# Reviewing a minibinder against HemP

An arginine stood out on a loop at the binding site of the Burkholderiaceae hemin uptake protein HemP, a positive charge beside a largely hydrophobic surface. A helical minibinder of 86 residues was edited against this site. All structures and binding effects described here came from computational prediction, and none was measured in a laboratory.

Target sequence: MKAIEHDCTSGEPLRLSAHEIATLLLLLHAPVDLIAATPDVISLRESELVHLVESKQGQTMFAITDKGNAVLRILGAR

Starting binder: SELLKEIEREFNRMSVSERASYLIEAVAYLAGKSPEARRVAREAARRFLRNYRKNGSLEEYVRFRRDLARAFAKYDPKFAEYVLSQ

The two are predicted to dock like this:
Amino acid sequence: MKAIEHDCTSGEPLRLSAHEIATLLLLLHAPVDLIAATPDVISLRESELVHLVESKQGQTMFAITDKGNAVLRILGAR
Amino acid sequence: SELLKEIEREFNRMSVSERASYLIEAVAYLAGKSPEARRVAREAARRFLRNYRKNGSLEEYVRFRRDLARAFAKYDPKFAEYVLSQ
């Protein structure tokens, strides 16, 4: 399967990779622990699509923002 | 300009098949990642089918359904069959 960025004659690739979209879908399901800071999560945080929150137990977690939710809606992914 | 507007413009420039490939790649990644990610992938796949059935042509839907089922064929063949039956 070709990556979307390899279809260069039809336009610019989307700014978010498929892996970043997949990561947003995971975070839509449930926040993840801070220790799971991957490059995809860090990149999404830099774009404000993900932010840090605290659970009731005091754990720092990554969670999708309202902006991240909006991206998924634009893409038809929710 | 604002990130959301930029993403919307880029997505709107893409053909239906280009958009579908993007979503299929994301789901395929999740389906192969772990049992928990696969569960999320199945939930996403159901949403995508509903959206494509509502908004796509019959030909686009049939192709999308086939490609979506293929993403699960290795890891969850029962779900792949479910997708094809939709």
């Amino acid at each position: 399967m070709k990556a979307i960025e390899h279809d260069c004659t039809s336009g610019e690739p989307l700014r978010l990779s498929a892996h970043e979209i997949a990561t947003l879908l995971l975070l839509l399901h449930a926040p993840v622990d801070l220790i799971a800071a991957t490059p995809d999560v860090i990149s999404l945080r830099e774009s404000e699509l993900v932010h840090l929150v605290e659970s009731k137990q005091g754990q720092t977690m990554f969670a999708i923002t309202d902006k991240g939710n909006a991206v998924l809606r634009i893409l038809g992914a929710r | 300009s604002e990130l959301l507007k930029e993403i919307e413009r880029e997505f709107n420039r893409m053909s239906v098949s280009e958009r579908a490939s993007y979503l299929i790649e994301a789901v395929a990644y999740l389906a192969g990642k772990s049992p928990e990610a696969r569960r999320v992938a199945r939930e996403a796949a159901r949403r995508f089918l509903r959206n494509y059935r509502k908004n796509g042509s019959l030909e686009e839907y049939v192709r999308f359904r086939r490609d979506l089922a293929r993403a699960f064929a290795k890891y969850d063949p029962k779900f792949a069959e479910y997708v094809l039956s939709q």

Binder helix 1 lay against that arginine, Arg15, and the target helix spanning Ala70 to Leu75. Helix 2 covered the target surface from Leu14 to Leu26, and helix 3 reached the target's tail, Gly76 to Arg78. Each mutant of the binder was made from and compared with the incumbent, the best design up to that point.

## Phe48 to Gln

Binder Phe48 rested on target Gly76 and Ala77. With glutamine there, predicted affinity was much lower. Gln48 hydrogen-bonded to the backbone of target Gly76, but this apparently could not replace the packing of a broad ring.

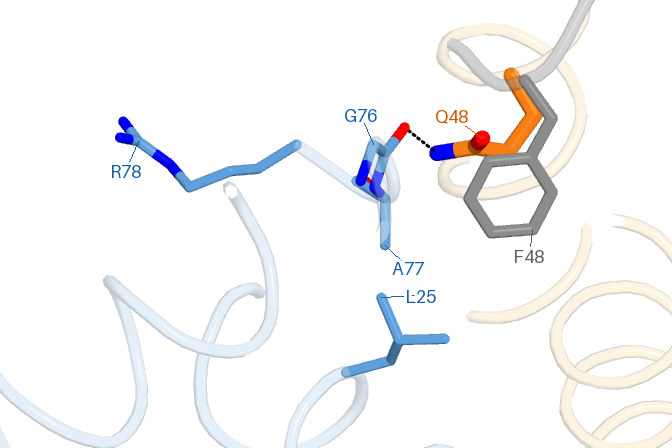
Phe48 (gray) to Gln (orange), with target Leu25, Gly76, Ala77 and Arg78 in blue. Throughout, dashed lines are the polar contacts of just the one model drawn; the discussion ignores those that don't recur across predictions.

## Glu25 to Asp

Binder Glu25 lay against target Ala18. Shortening it was predicted to be neutral, and the edit was not kept. Asp25 only grazed the alanine, suggesting that this packing contributed little.

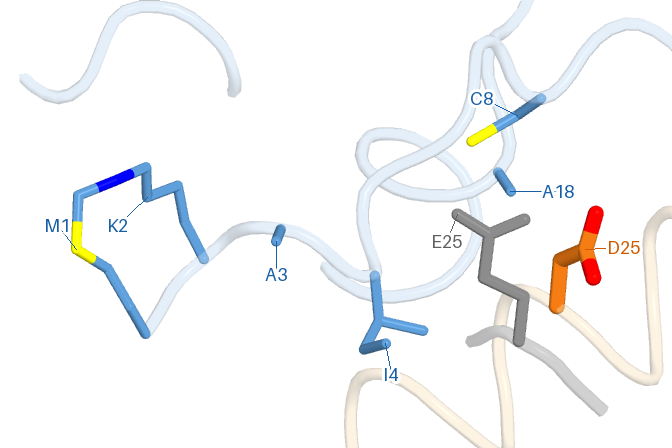
Glu25 to Asp, with target Ala18 and N-terminal residues.

## Glu8 to Ala and Tyr29 to Phe

Binder Glu8 touched target Ile74, while Tyr29 covered target His19 and Ala22. The mutant underperformed badly in silico. Both new side chains kept those partners, although binder Glu6 and Lys33 stopped packing against target Arg15 and Leu26, respectively. The contacts did not show which edit was responsible.

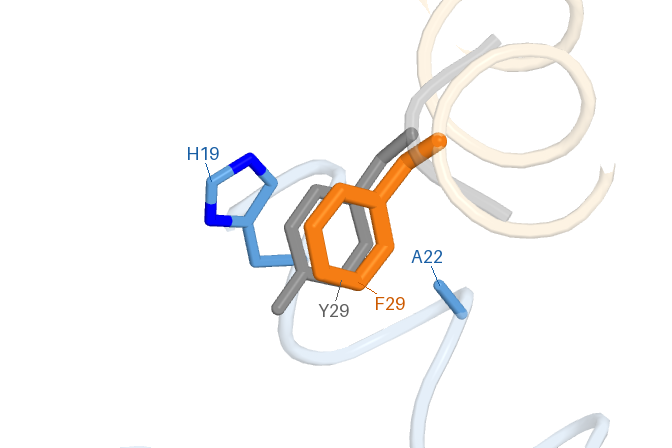
Tyr29 to Phe, with target His19 and Ala22.

## Tyr22 to Gln

Binder Tyr22 sat against target Leu14, Ser17 and Ile21. Predicted affinity was essentially unchanged, and the incumbent stayed. Gln22 hydrogen-bonded to the backbone of target Leu16, the binder shifted, and its Glu6 lost a salt bridge to target Arg15. The new bond may have offset the losses.

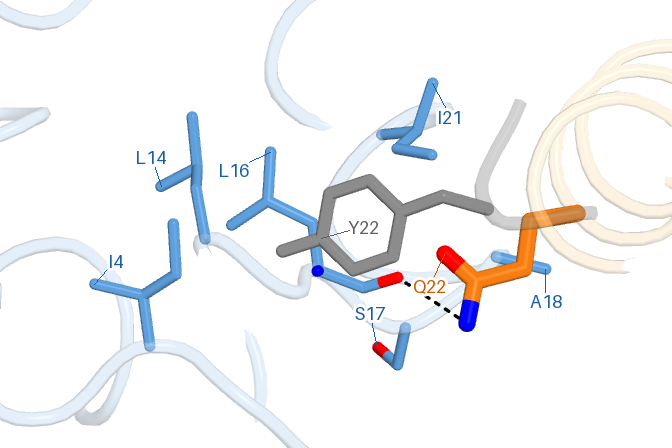
Tyr22 to Gln, with target Leu14, Leu16, Ser17 and Ile21.

## Leu30 to Phe

Binder Leu30 nestled among target Ala22, Leu25 and Leu26. The predicted effect of phenylalanine was strongly negative. The binder could no longer be placed reliably, perhaps because a rigid ring was too bulky for the space.

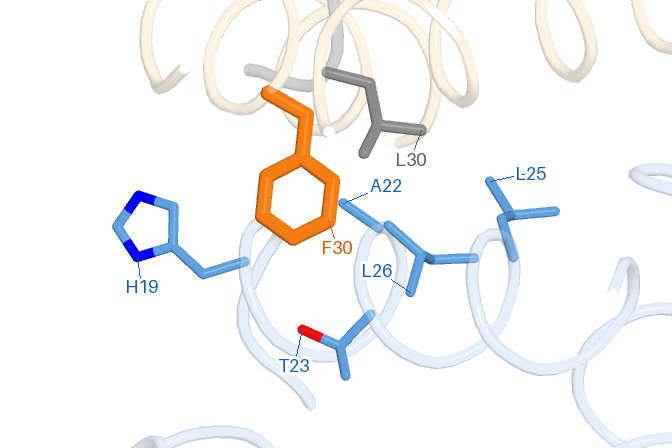
Leu30 to Phe, with target Ala22, Leu25 and Leu26.

## Ile7 to Val and Glu18 to Gly

Binder Ile7 bridged target Leu16 and Val71, whereas binder Glu18 had no lasting partner. The modelled interface deteriorated. Val7 reached only target Val71, and Gly18 made no consistent contact. Either the shortened hydrophobic side chain or a glycine loosening helix 2 could have been the cause.

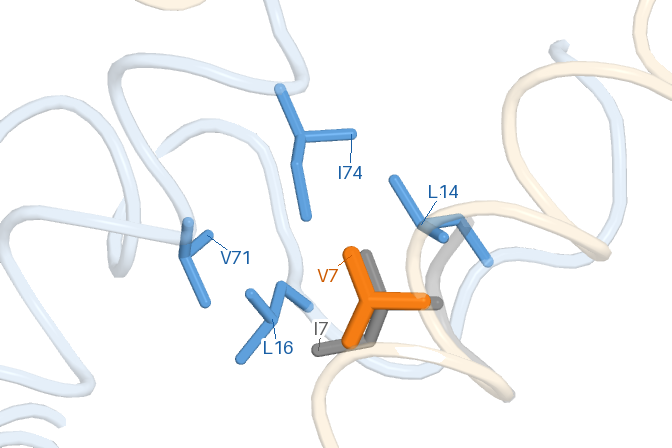
Ile7 to Val, with target Leu14, Leu16, Val71 and Ile74.

## Tyr22 to Phe and Tyr29 to Phe

Binder Tyr22 touched target Leu14, Ser17 and Ile21, and Tyr29 touched target His19 and Ala22. Stripped of both hydroxyls, the mutant outperformed the starting design in silico and became the incumbent.

Phe22 added target Leu16 and Ala18 to its partners, while Phe29 kept the old ones. Binder Phe11 also gained target Leu14, and binder Met14 gained target Pro13. A less polar ring at position 22 plausibly settled better into this hydrophobic patch, although neither edit was tested alone.

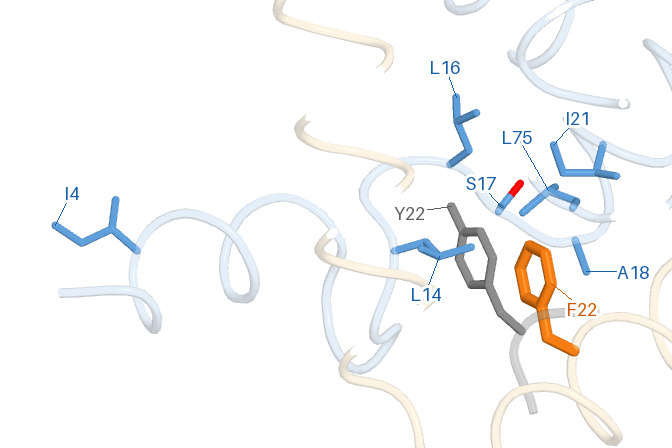
Tyr22 to Phe, with target Leu14, Leu16, Ser17, Ala18 and Ile21.

## Glu25 to Asn

Binder Glu25 still leaned on target Ala18. Asparagine was predicted to be highly deleterious. It scarcely reached the alanine, the binder moved, and its Glu10 lost both a salt bridge and a backbone hydrogen bond to target Arg15. Since the similarly short aspartate had been tolerated in the starting design, negative charge may have mattered more than length.

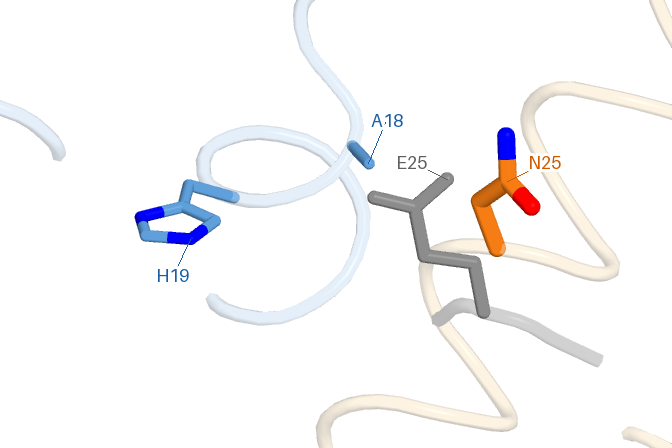
Glu25 to Asn, with target Ala18 and His19.

## Leu30 to Gln

Binder Leu30 contacted target Ala22, Leu25 and Leu26. The modelled interface deteriorated sharply. Gln30 retained only the alanine, probably because an amide was a poor match for the target's leucines. Together with the phenylalanine mutant, this suggested a need for both hydrophobicity and a close fit.

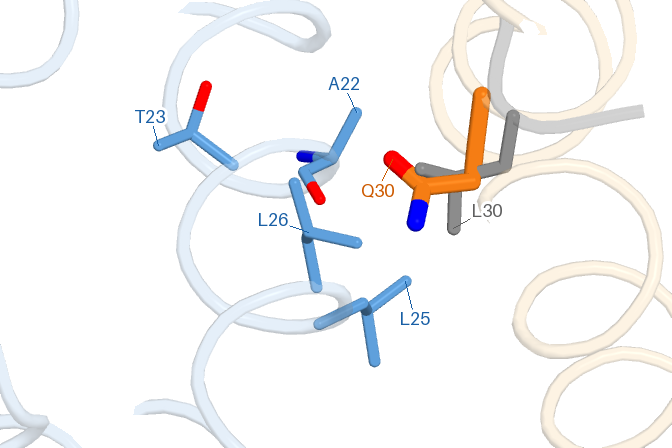
Leu30 to Gln, with target Ala22, Thr23, Leu25 and Leu26.

## Arg47 to Trp

Binder Arg47 ran alongside target Ala77 and Arg78. Predicted affinity was far lower with tryptophan. The ring kept both partners, yet binder Glu10 lost its polar bonds to target Arg15. A flexible, charged side chain may have suited the target's tail better, but the local contacts left the result unexplained.

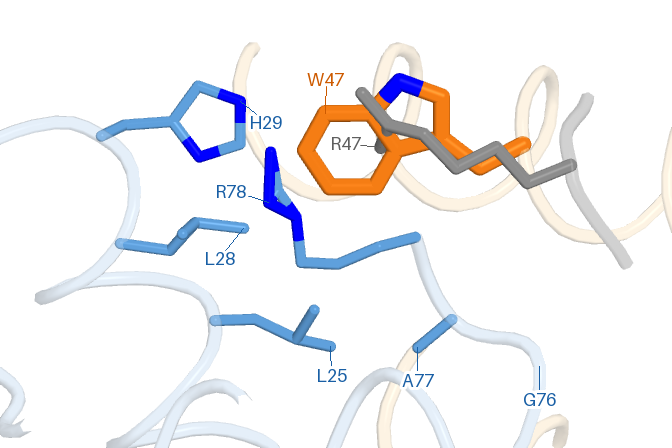
Arg47 to Trp, with target His29, Ala77 and Arg78.

## Glu10 to Gln and Phe11 to Leu

Binder Glu10 touched target Leu14 and held Arg15 by both side chain and backbone, while binder Phe11 lay on target Leu14 and Leu75. The pair had a negative predicted effect. In a shifted pose, Gln10 hydrogen-bonded to the backbone of target Pro13 and Arg15, and Leu11 met target Val71, Ile74 and Leu75. The cost could have come from the lost salt bridge, the lost ring or both.

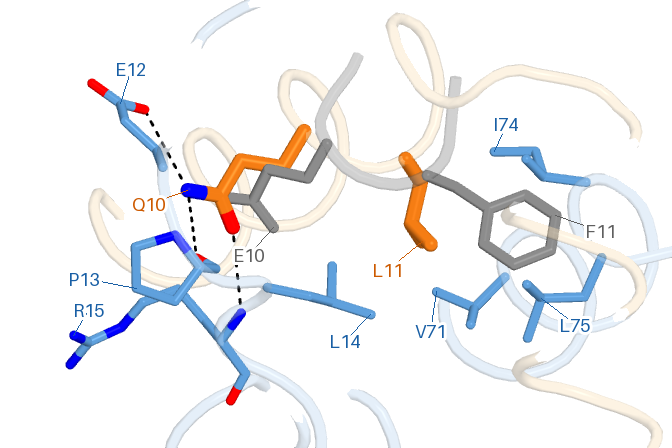
Glu10 to Gln and Phe11 to Leu, with target Pro13 to Arg15, Val71, Ile74 and Leu75.

## Phe11 to Val and Arg47 to Leu

Binder Phe11 spanned target Leu14 and Leu75, and Arg47 flanked target Ala77 and Arg78. In silico, this mutant underperformed by a wide margin. Leu47 kept the arginine's partners, but Val11 exchanged target Leu14 for Ile74. Valine was probably too short to reach the loop, though removing the arginine may also have hurt.

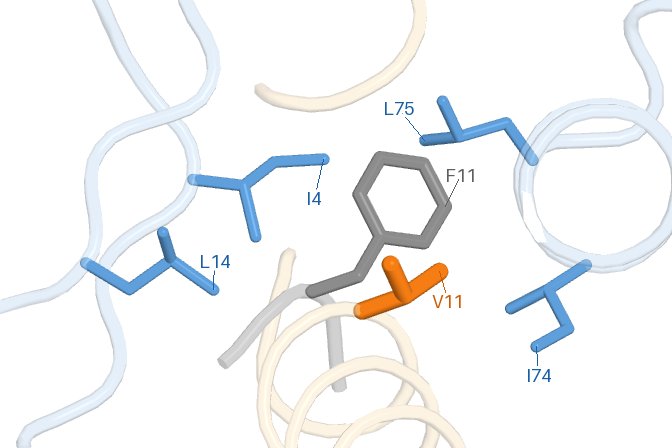
Phe11 to Val, with target Leu14, Ile74 and Leu75.

## Phe29 to Met

Binder Phe29 covered target His19 and Ala22. Methionine gave much lower predicted affinity. The binder repositioned, with Met29 leaving target Ala22 and touching target Met1, Ala18 and His19. A flat ring may have held helix 2 in place better than a flexible chain.

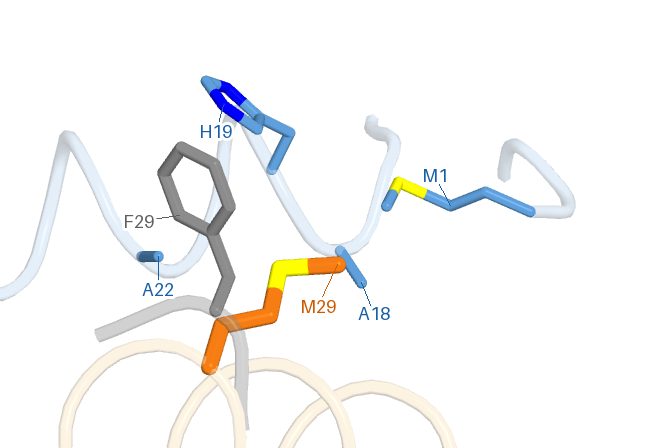
Phe29 to Met, with target Met1, Ala18, His19 and Ala22.

## Asn51 to Thr

Binder Asn51 hydrogen-bonded to the backbone of target Gly76. The edit was predicted to be strongly deleterious. Thr51 found no stable partner, and binder Glu10 lost its polar bonds to target Arg15. Threonine likely lacked the reach to secure the tail.

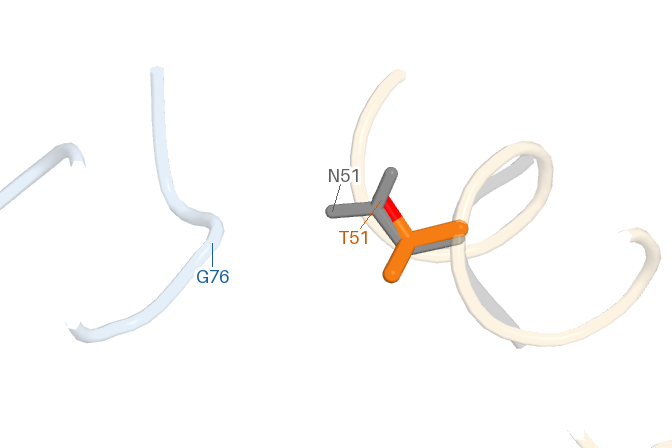
Asn51 to Thr, with target Gly76.

## Phe29 to Met and Asn51 to His

Binder Phe29 rested on target His19 and Ala22, and Asn51 bonded to target Gly76. The predicted effect was large and negative. No dependable arrangement of the complex emerged, so new contacts could not be assigned. Met29 had already been costly alone, leaving the histidine's share unknown.

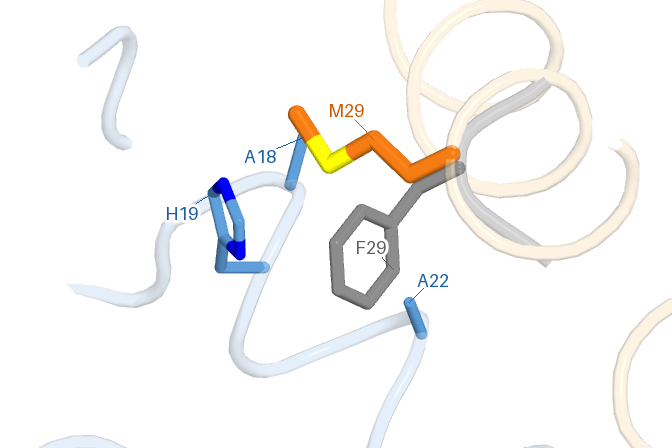
Phe29 to Met, with target Ala18, His19 and Ala22.

## Glu10 to Ile and Phe29 to Tyr

Binder Glu10 engaged target Leu14 and Arg15, and Phe29 faced target His19 and Ala22. Predicted affinity was lower. Tyr29 preserved the ring's contacts, whereas Ile10 lay against target Ile4, Glu5 and His6 instead. Losing the polar grip on target Arg15 seemed the likelier cause, but the restored hydroxyl could not be excluded.

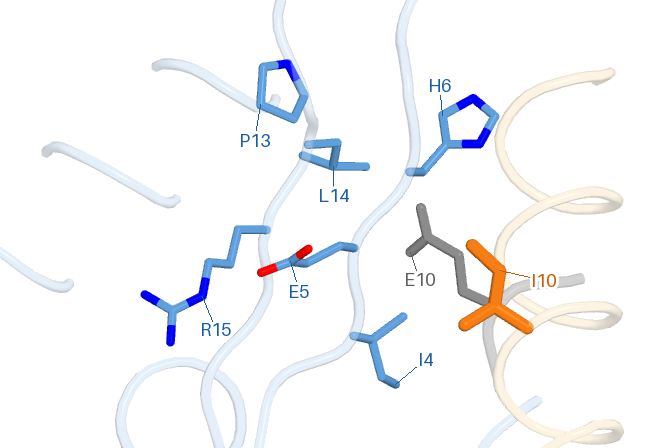
Glu10 to Ile, with target Ile4 to His6 and Pro13 to Arg15.

## Phe11 to Asn and Ala26 to Phe

Binder Phe11 touched target Leu14 and Leu75, and Ala26 sat against target Ala18. The mutant severely underperformed in silico, and its placement on the target was uncertain. Asparagine may have removed useful hydrophobic bulk, and phenylalanine may have wedged the facing helices apart.

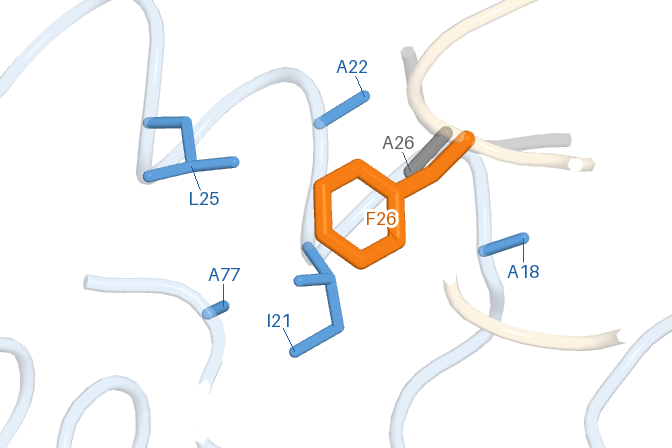
Ala26 to Phe, with target Ala18, Ile21, Ala22 and Leu25.

## Glu10 to Tyr and Met14 to Leu

Binder Glu10 held target Leu14 and Arg15, while Met14, in a binder loop, touched target Pro13 and Leu14. The modelled interface deteriorated greatly. The pose changed, Tyr10 merely brushed the glutamate's former partners, and the new leucine made no persistent contact. Both edits plausibly loosened the hold on the same target loop.

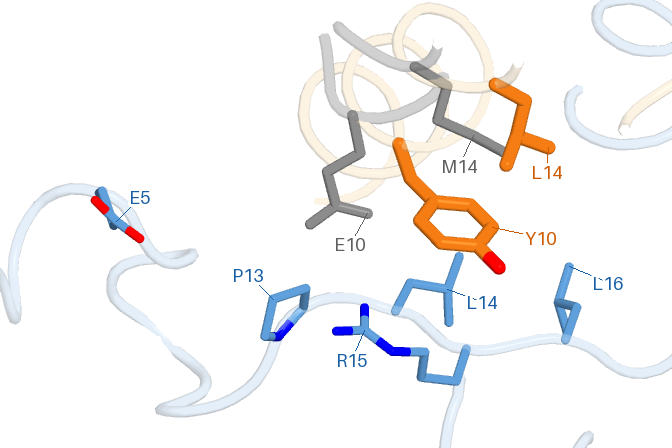
Glu10 to Tyr and Met14 to Leu, with target Pro13 to Leu16.

## Phe11 to Trp

Binder Phe11 lay between target Leu14 and Leu75. Tryptophan was predicted to be beneficial, and this mutant became the incumbent. Trp11 kept the same partners, while binder Ala26 regained target Ala22 and binder Phe48 lost target Gly76. The larger ring may have filled the space between the leucines more fully, though the contacts alone did not establish this.

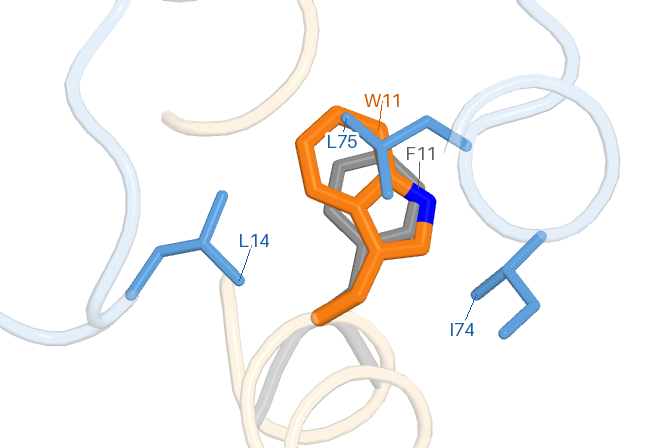
Phe11 to Trp, with target Leu14, Ile74 and Leu75.

## The resulting design

The best design carried Phe11 to Trp, Tyr22 to Phe and Tyr29 to Phe. It far outperformed the starting binder in silico, and its interface was predicted with confidence.

Final binder: SELLKEIEREWNRMSVSERASFLIEAVAFLAGKSPEARRVAREAARRFLRNYRKNGSLEEYVRFRRDLARAFAKYDPKFAEYVLSQ

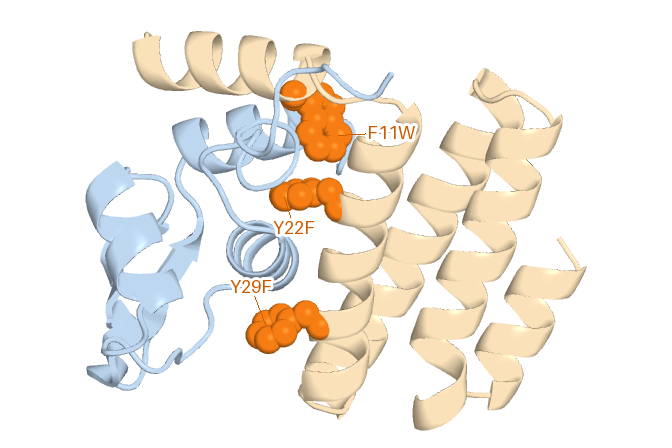
The final complex, with the target pale blue, the binder pale orange and its Trp11, Phe22 and Phe29 side chains as orange spheres.

## What HemP wants from a binder

The predictions favored an aromatic and aliphatic centre. At binder position 11, that meant a large ring, ideally tryptophan, spanning target Leu14 and Leu75. Phenylalanines at binder positions 22 and 29 were favored as a pair, the first against target Leu14, Leu16 and Ile21, the second over target His19 and Ala22. Binder position 30 did best with leucine, facing target Ala22 and Leu25.

Around that centre, they favored glutamate at binder position 10, bonded to the side chain and backbone of target Arg15. It was never edited alone, but many underperforming mutants lost one or both bonds. Binder position 25 accepted either acid. At the target's tail, binder Arg47, Phe48 and Asn51 each fared better than the replacement tested singly, although the Asn51 hydrogen bond was not evident in the final model.

The predictions argued against a ring or an amide at binder position 30, methionine at 29 and an uncharged amide at 25. On the weaker evidence of paired edits, they also discouraged shrinking the side chains at 7, 8 or 11, removing the acid at 10 and adding bulk at 26.